Mutations in a nanobody directed at sulfurtransferase TusA from Moraxellaceae

Target TusA: MSQNTEQADKQTYEQTPNHTLDTKGLICPEPVMLLHKTIRKAAGGECIEVLATDPATTRDIPNFCRHLGHTLSLEQTLEDGSYRYLIIKKN

Starting nanobody (binder), numbered sequentially along the chain: QVQLVESGGGSVQPGESLRLSCQASGRVSNLALMAWYRQAPGKQRELVARIFIGGSIKYGDSAWGRFTISRDNTRNTVYLQMTSLNVEDTAVYYCNGEEFDFGEEFEYYEYWGRGTQVTVSS

The predicted pose of the binder on its target:
């Protein structure tokens, strides 16, 4: 008979941030340099939330994560046009 | 290779002012971040002030209200204007520079000067 419900498998995987870094109003290269400083203080597996307004961060933060081996677990554009990122520091 | 050269240190009396300079030399475009740190005898090195190439500034607790950081990108130079100096400001002051290369080889560079002595004594 009918197939199961795929709608019930939706889940949020958002980890609660251990650190929040607000870089709104800052422009390249400041957001990523501040992220680097923040992530150096974090322990492996911790989640860093980054708030930003510079569109360059949509390129720079994914590149940062990819090159350094961190996980970009969330990238979103908020209703006010700003950006929000969740980054999990590699172990 | 970037070299950071500090100048302007010396001995002064309490209440006096000093201006430190640090020039970056070598094959260098302007560094993304320049800063002043200090280390007093028996203490850990601490941030005095930092300034991004775009002009954003952060001051450490020790500098609040008395010191001003600025940079001249045409001369690749950072300055620290120190006023109302007191004995607790006696330290070696270090210039620091940081650069992030976001290209194909994602690289981080950090540079330190040799330091300049500031002595405040009555």
């Amino acid at each position: 008979m009918s197939q199961n419900t795929e709608q019930a498998d939706k889940q949020t995987y958002e980890q609660t941030p251990n650190h929040t870094l607000d870089t709104k109003g800052l422009i390249c290269p400041e957001p990523v340099m501040l992220l680097h400083k923040t992530i150096r203080k974090a322990a492996g597996g911790e989640c860093i939330e980054v708030l930003a307004t510079d569109p360059a961060t949509t390129r720079d933060i994914p590149n940062f994560c990819r090159h350094l081996g961190h996980t970009l677990s969330l990238e979103q554009t908020l209703e006010d046009g700003s950006y929000r990122y969740l980054i999990i520091k590699k172990n | 290779q970037v070299q950071l050269v500090e100048s302007g240190g010396g001995s002064v009396q309490p209440g006096e002012s000093l201006r430190l300079s640090c020039q970056a030399s070598g094959r260098v475009s302007n560094l993304a971040l320049m800063a002043w740190y200090r280390q007093a005898p028996g203490k850990q090195r601490e941030l005095v002030a930092r300034i991004f190439i775009g002009g954003s500034i952060k001051y450490g607790d020790s500098a609040w209200g008395r010191f001003t950081i600025s940079r001249d990108n045409t001369r690749n130079t950072v300055y620290l204007q120190m006023t109302s100096l007191n004995v607790e400001d006696t330290a070696v002051y270090y210039c620091n520079g940081e650069e992030f290369d976001f290209g194909e080889e994602f690289e981080y560079y950090e540079y330190w000067g040799r330091g300049t002595q500031v002595t405040v004594s009555s």

All structures and binding outcomes below are computational predictions, and none has been measured.

Variant 1. The binder is altered by Tyr108→Glu in CDR3, where the tyrosine packs against target His36 and hydrogen-bonds to Arg40. Its predicted grip on the target is thereby loosened, and no reliable pose emerges. Glutamate could pair with arginine, but that probably cannot make up for the lost ring.

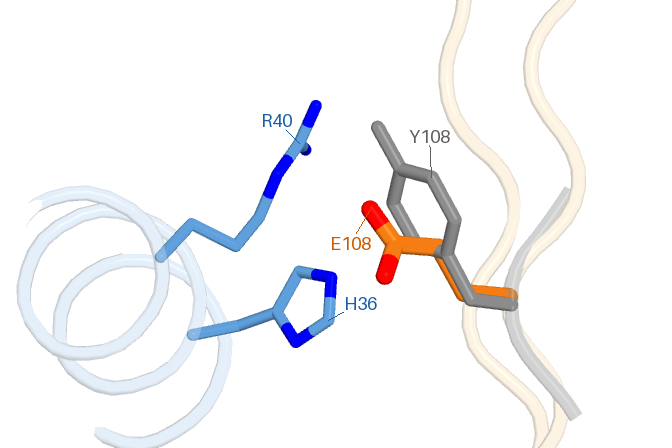
Tyr108→Glu overlaid on the earlier pose, with the old side chain gray, the new one orange and target His36 and Arg40 blue. Each close-up shows one of several predicted models, with close polar atoms joined by dashes; the text follows the consensus of the predictions, so the two can differ.

Variant 2. Binder Leu33 in CDR1 contacts target Met33 and Lys37, and binder Phe102 in CDR3 contacts target Pro29 and Val32. Here Leu33→Phe with Phe102→Tyr lowers predicted binding. The pose is uncertain, and either added bulk or a hydroxyl near nonpolar residues could be responsible.

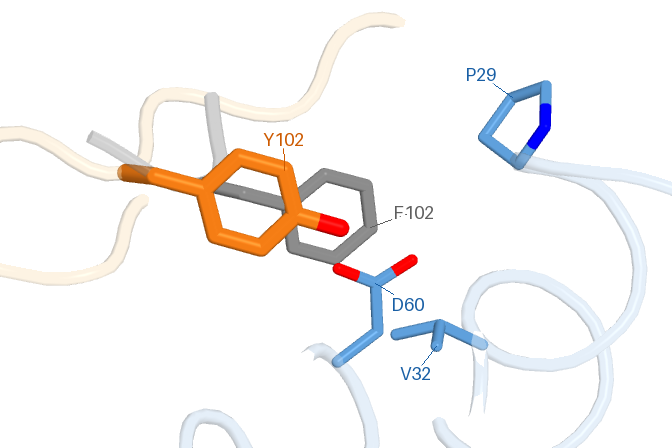
Phe102→Tyr beside target Pro29, Val32 and Asp60.

Variant 3. Tyr108→Arg again replaces the binder's ring beside target His36 and Arg40. The model suggests looser binding than the baseline, still the starting design, and settles on no dependable pose. A positive charge may be repelled by Arg40, and with both charges disfavored, the ring itself appears to matter.

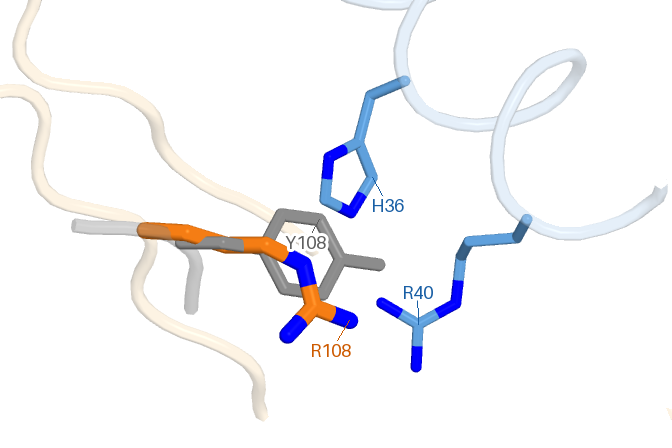
Tyr108→Arg beside target His36 and Arg40.

Variant 4. The binder is altered by Phe106→Leu, removing a CDR3 ring that rests on target Phe64, His67 and Leu68. Its grip is predicted to weaken, and its placement becomes uncertain. Leucine is also hydrophobic, so the difference may be one of shape.

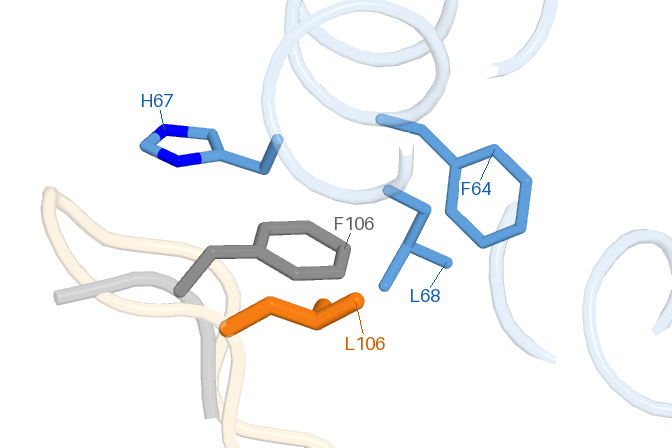
Phe106→Leu beside target Phe64, His67 and Leu68.

Variant 5. Binder Gly54 in CDR2 only grazes target Glu30, while binder Glu98 in CDR3 forms a salt bridge with target Lys37. Here Gly54→Arg with Glu98→Asp raises predicted binding, and both enter the baseline. Arg54 pairs with target Glu30 and packs on Ile27, while Asp98 keeps the bridge and lies against Lys37. The pose shifts: binder Phe52 reaches target Leu26, binder Asn96 hydrogen-bonds to Lys37, and binder Phe106 trades Phe64 for His36. Binder Phe102 leaves target Pro29 and Val32. Complementary charges at two sites plausibly help, although this variant cannot separate the mutations.

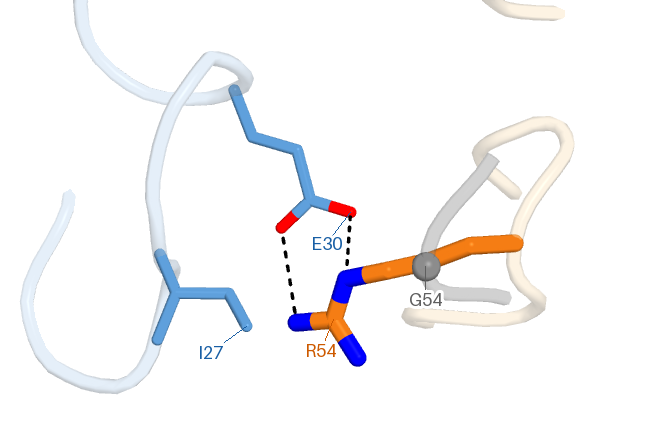
Gly54→Arg beside target Ile27 and Glu30.

Variant 6. Phe52→Tyr changes a binder CDR2 ring set among target Leu26, Glu30, Met33 and Leu34, and Phe106→Ala removes the ring against target His36. Modeling suggests much looser binding than the baseline, with no trustworthy pose. A buried hydroxyl, lost packing or both could explain it.

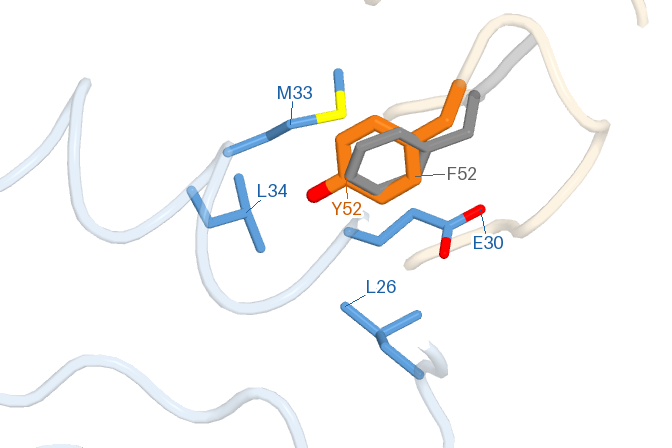
Phe52→Tyr beside target Leu26, Glu30, Met33 and Leu34.

Variant 7. The binder is altered by Glu110→Gly, deleting a CDR3 salt bridge to target Lys37. Its predicted grip is thereby greatly loosened, and the complex cannot be placed reliably. This basic patch probably needs the acid, though glycine may also make the loop too flexible.

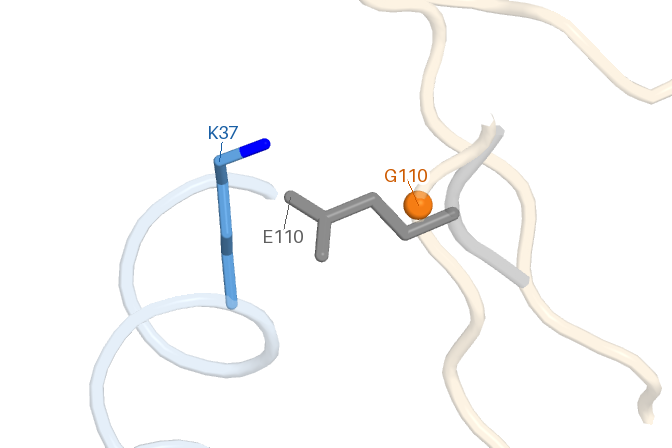
Glu110→Gly overlaid on the earlier pose, beside target Lys37.

Variant 8. Binder Ser56 in CDR2 hydrogen-bonds to target Glu30, and binder Tyr108 now lies against target Lys37 and Arg40, with a backbone hydrogen bond to the latter. Here Ser56→Leu with Tyr108→Glu sharply lowers predicted binding and leaves the pose unresolved. Leucine cannot replace serine's hydrogen bond, but Glu108 is already disfavored alone in variant 1, so the serine's share is unknown.

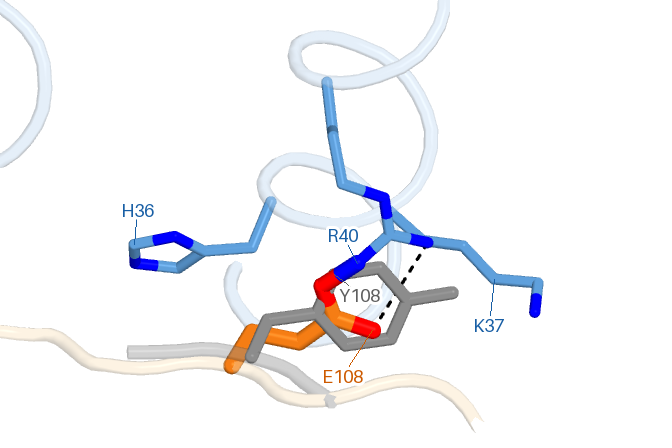
Tyr108→Glu beside target His36, Lys37 and Arg40.

Variant 9. Tyr108→His puts a smaller ring where the binder meets target Lys37 and Arg40. The modeled complex suggests tighter binding than the baseline, and the mutation is kept. His108 packs on both residues and on target His36, and hydrogen-bonds to Arg40, while binder Phe106 regains target Phe64. A compact polar ring seems to fit this helix face better than tyrosine or a flexible charged chain.

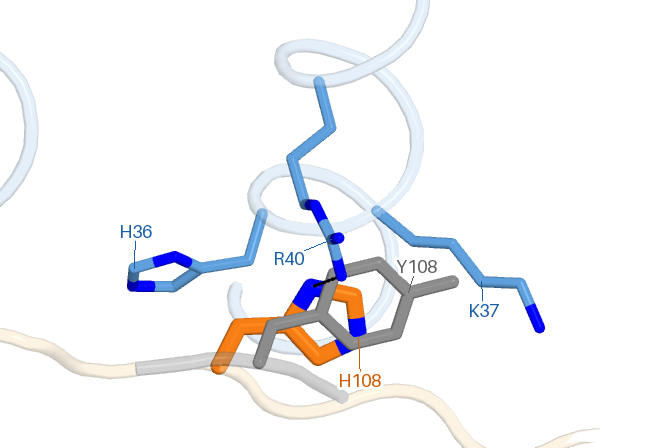
Tyr108→His beside target His36, Lys37 and Arg40.

Variant 10. The binder is altered by Asp98→Glu, lengthening the acid paired with target Lys37. Its predicted grip is thereby loosened. The salt bridge survives, but binder Asn96 loses its hydrogen bond to Lys37. Binder Phe100 also loses its packing on target His36, and binder Phe106 its backbone hydrogen bond there. The extra methylene probably displaces these neighbors.

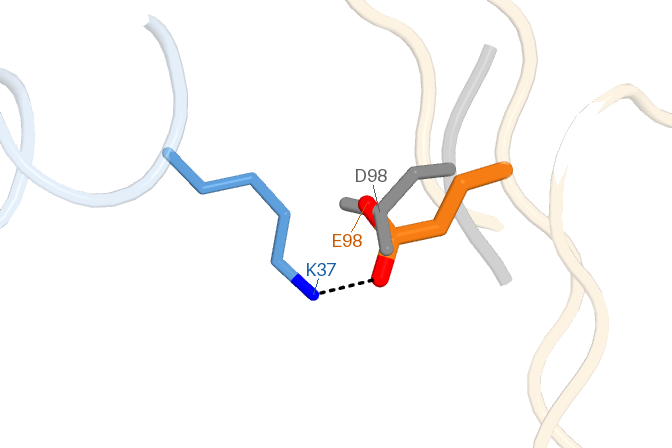
Asp98→Glu beside target Lys37.

Variant 11. Binder Ala32 in CDR1 touches target Met33, and binder His108 contacts target His36, Lys37 and Arg40. Here Ala32→Lys with His108→Trp lowers predicted binding. Both keep their packing partners, and binder Glu110 gains a bridge to Arg40. However, the hydrogen bonds from binder position 108 to Arg40 and from Phe106 to His36 disappear, and binder Phe52 leaves target Leu26. Tryptophan may be too large, but the lysine could also contribute.

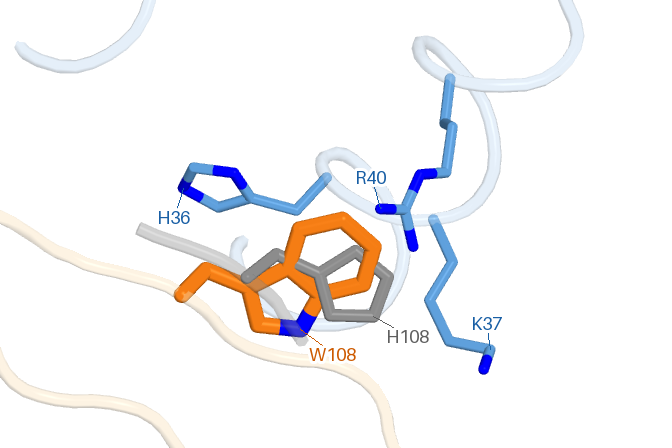
His108→Trp beside target His36, Lys37 and Arg40.

Variant 12. Arg50→Leu replaces a charged binder CDR2 residue lying against target Leu34. The model suggests tighter binding than the baseline, so Leu50 is carried forward. It keeps that contact, and binder Lys58 gains a hydrogen bond to the backbone of target Asp22, although binder Phe106 loses its backbone bond to His36. A nonpolar partner likely suits Leu34 better and avoids burying a charge.

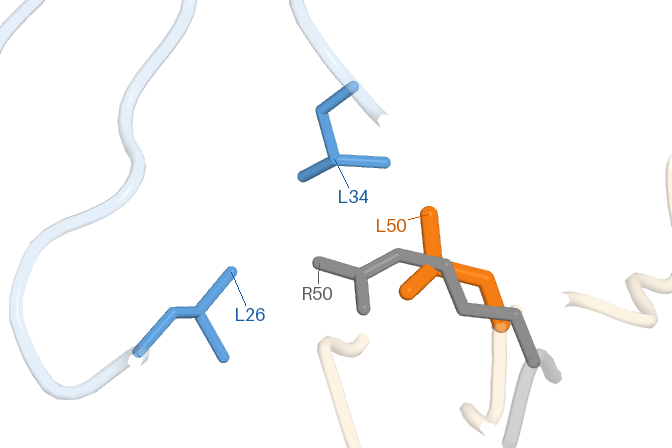
Arg50→Leu beside target Leu26 and Leu34.

Variant 13. The binder is altered by Phe52→Lys, at the ring surrounded by target Leu26, Glu30, Met33 and Leu34. Its predicted grip is greatly weakened, and no credible pose remains. Despite nearby Glu30, this mostly hydrophobic site appears to need a nonpolar ring.

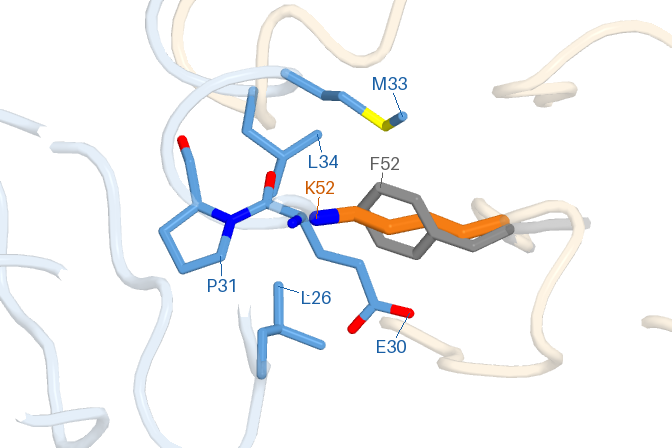
Phe52→Lys overlaid on the earlier pose, beside target Leu26, Glu30, Met33 and Leu34.

Variant 14. Binder Leu33 now only brushes target Leu34 and Lys37, while binder Phe106 packs on target His36, His67 and Leu68. Here Leu33→Ile with Phe106→Ile raises predicted binding, and both join the baseline. Ile33 lightly touches target Met33 and Leu34, and Ile106 retains only His36. The contacts do not explain the gain, and neither mutation can be credited alone.

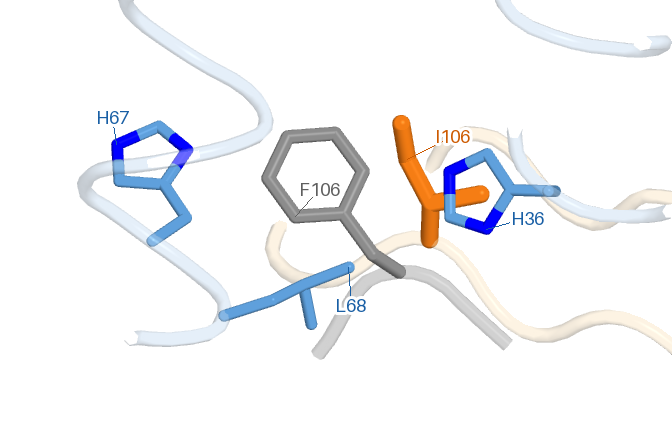
Phe106→Ile beside target His36, His67 and Leu68.

Variant 15. Phe100→Leu removes a binder CDR3 ring spanning target Met33 and His36. The modeled complex suggests far looser binding than the baseline. Leu100 reaches only Met33, and binder His108 loses its backbone hydrogen bond to target Arg40. The flat ring probably both covers the helix and positions the rest of the loop.

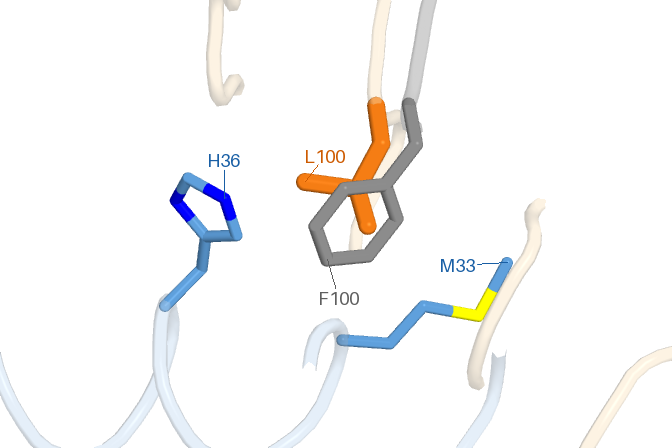
Phe100→Leu beside target Met33 and His36.

Variant 16. The binder is altered by Asp98→Ala, at the salt bridge to target Lys37, and Ile106→Leu, against target His36. Its predicted grip is thereby loosened. Ala98 makes no stable contact, and binder Glu110 loses its bridge to target Arg40. Leu106 packs on target His67 and Leu68 and forms a backbone hydrogen bond to His36. The lost charge pairs are a plausible cause, but Leu106 is also disfavored in variant 4.

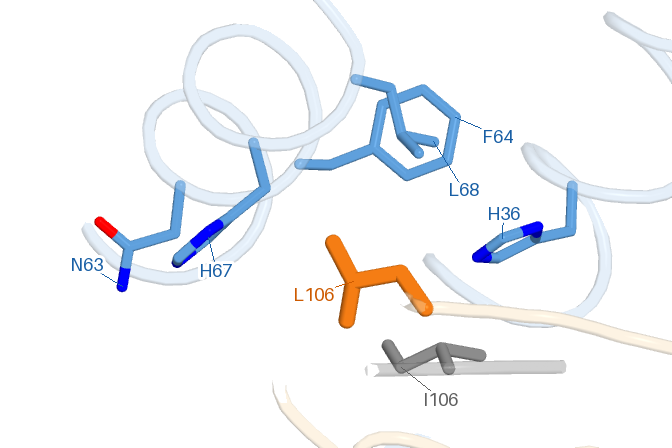
Ile106→Leu beside target His36, Phe64, His67 and Leu68.

Variant 17. Binder Phe100 rests on target Met33 and His36. Here Phe100→Trp markedly lowers predicted binding. Tryptophan keeps both contacts, yet binder Phe102 leaves target Pro29, and binder His108 loses its packing on Lys37 and its backbone bond to Arg40. The larger ring seems to push the loop out of place, so aromatic character alone is not enough.

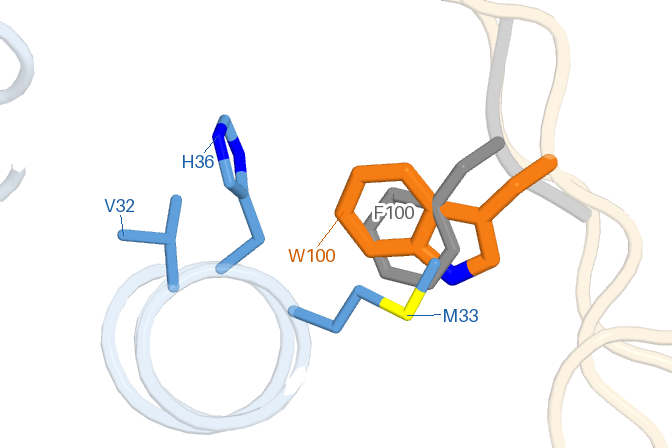
Phe100→Trp beside target Val32, Met33 and His36.

Variant 18. Phe100→Val puts a short, branched binder side chain at the same site on target Met33 and His36. Modeling suggests much weaker binding than the baseline. Val100 scarcely reaches Met33, binder His108 picks up a contact with that residue, and binder Leu50 loses target Leu34. Valine likely leaves a gap that the rearrangement cannot fill.

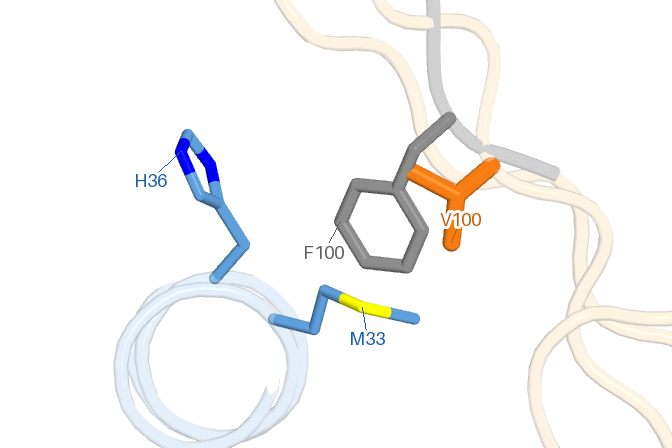
Phe100→Val beside target Met33 and His36.

Variant 19. The binder is altered by Asp98→Glu, again extending the partner of target Lys37, now with Leu50, Ile33 and Ile106 present. Its predicted grip is thereby loosened. Glu98 bridges to both Lys37 and Arg40, but binder His108 loses its packing on the first and its backbone hydrogen bond to the second. As in variant 10, the longer acid appears to cost its neighbors more than it adds.

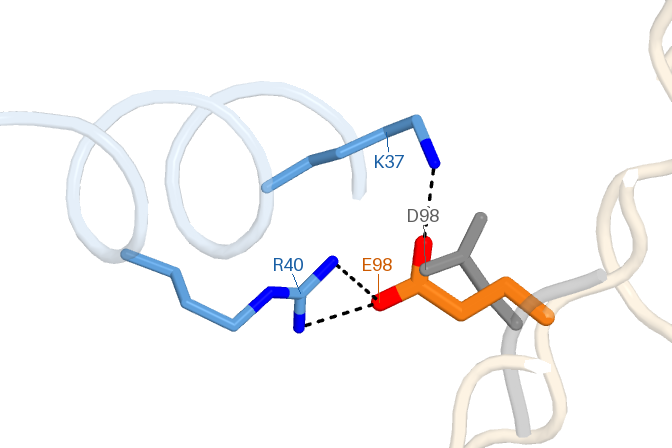
Asp98→Glu beside target Lys37 and Arg40.

The best design overall is variant 14, which carries Leu33→Ile, Arg50→Leu, Gly54→Arg, Glu98→Asp, Phe106→Ile and Tyr108→His. It is predicted to bind far better than the starting design, with a confidently modeled interface.

Final nanobody: QVQLVESGGGSVQPGESLRLSCQASGRVSNLAIMAWYRQAPGKQRELVALIFIRGSIKYGDSAWGRFTISRDNTRNTVYLQMTSLNVEDTAVYYCNGDEFDFGEEIEHYEYWGRGTQVTVSS

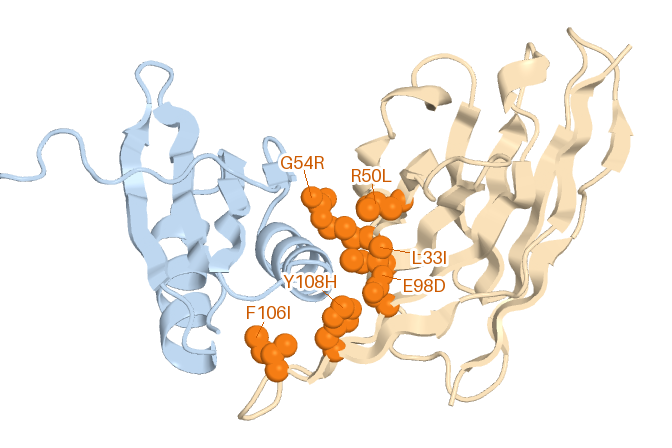
The final complex, with the target pale blue, the binder pale orange and side chains that differ from the start as orange spheres.

The predictions favor a binder that follows the target helix from Glu30 to Arg40 and matches its changing chemistry. Around target Leu26, Met33 and Leu34, they favor nonpolar packing by binder Leu50 and Phe52, without charge at either position. Binder position 100, across target Met33 and His36, prefers phenylalanine to both the smaller and the larger replacements tried. Target Glu30 is met by binder Arg54 and Ser56, though neither is tested alone.

At target Lys37 and Arg40, the predictions favor a short acid at binder position 98, glutamate at 110 and a compact polar ring, histidine, at 108. Isoleucines at binder positions 33 and 106 are supported only as a pair. Changes to avoid include resizing Phe100, lengthening Asp98, removing the acid at 110, and placing glutamate or arginine at 108. An extra salt bridge does not improve predicted binding in the variants where neighboring packing and hydrogen bonds are lost with it.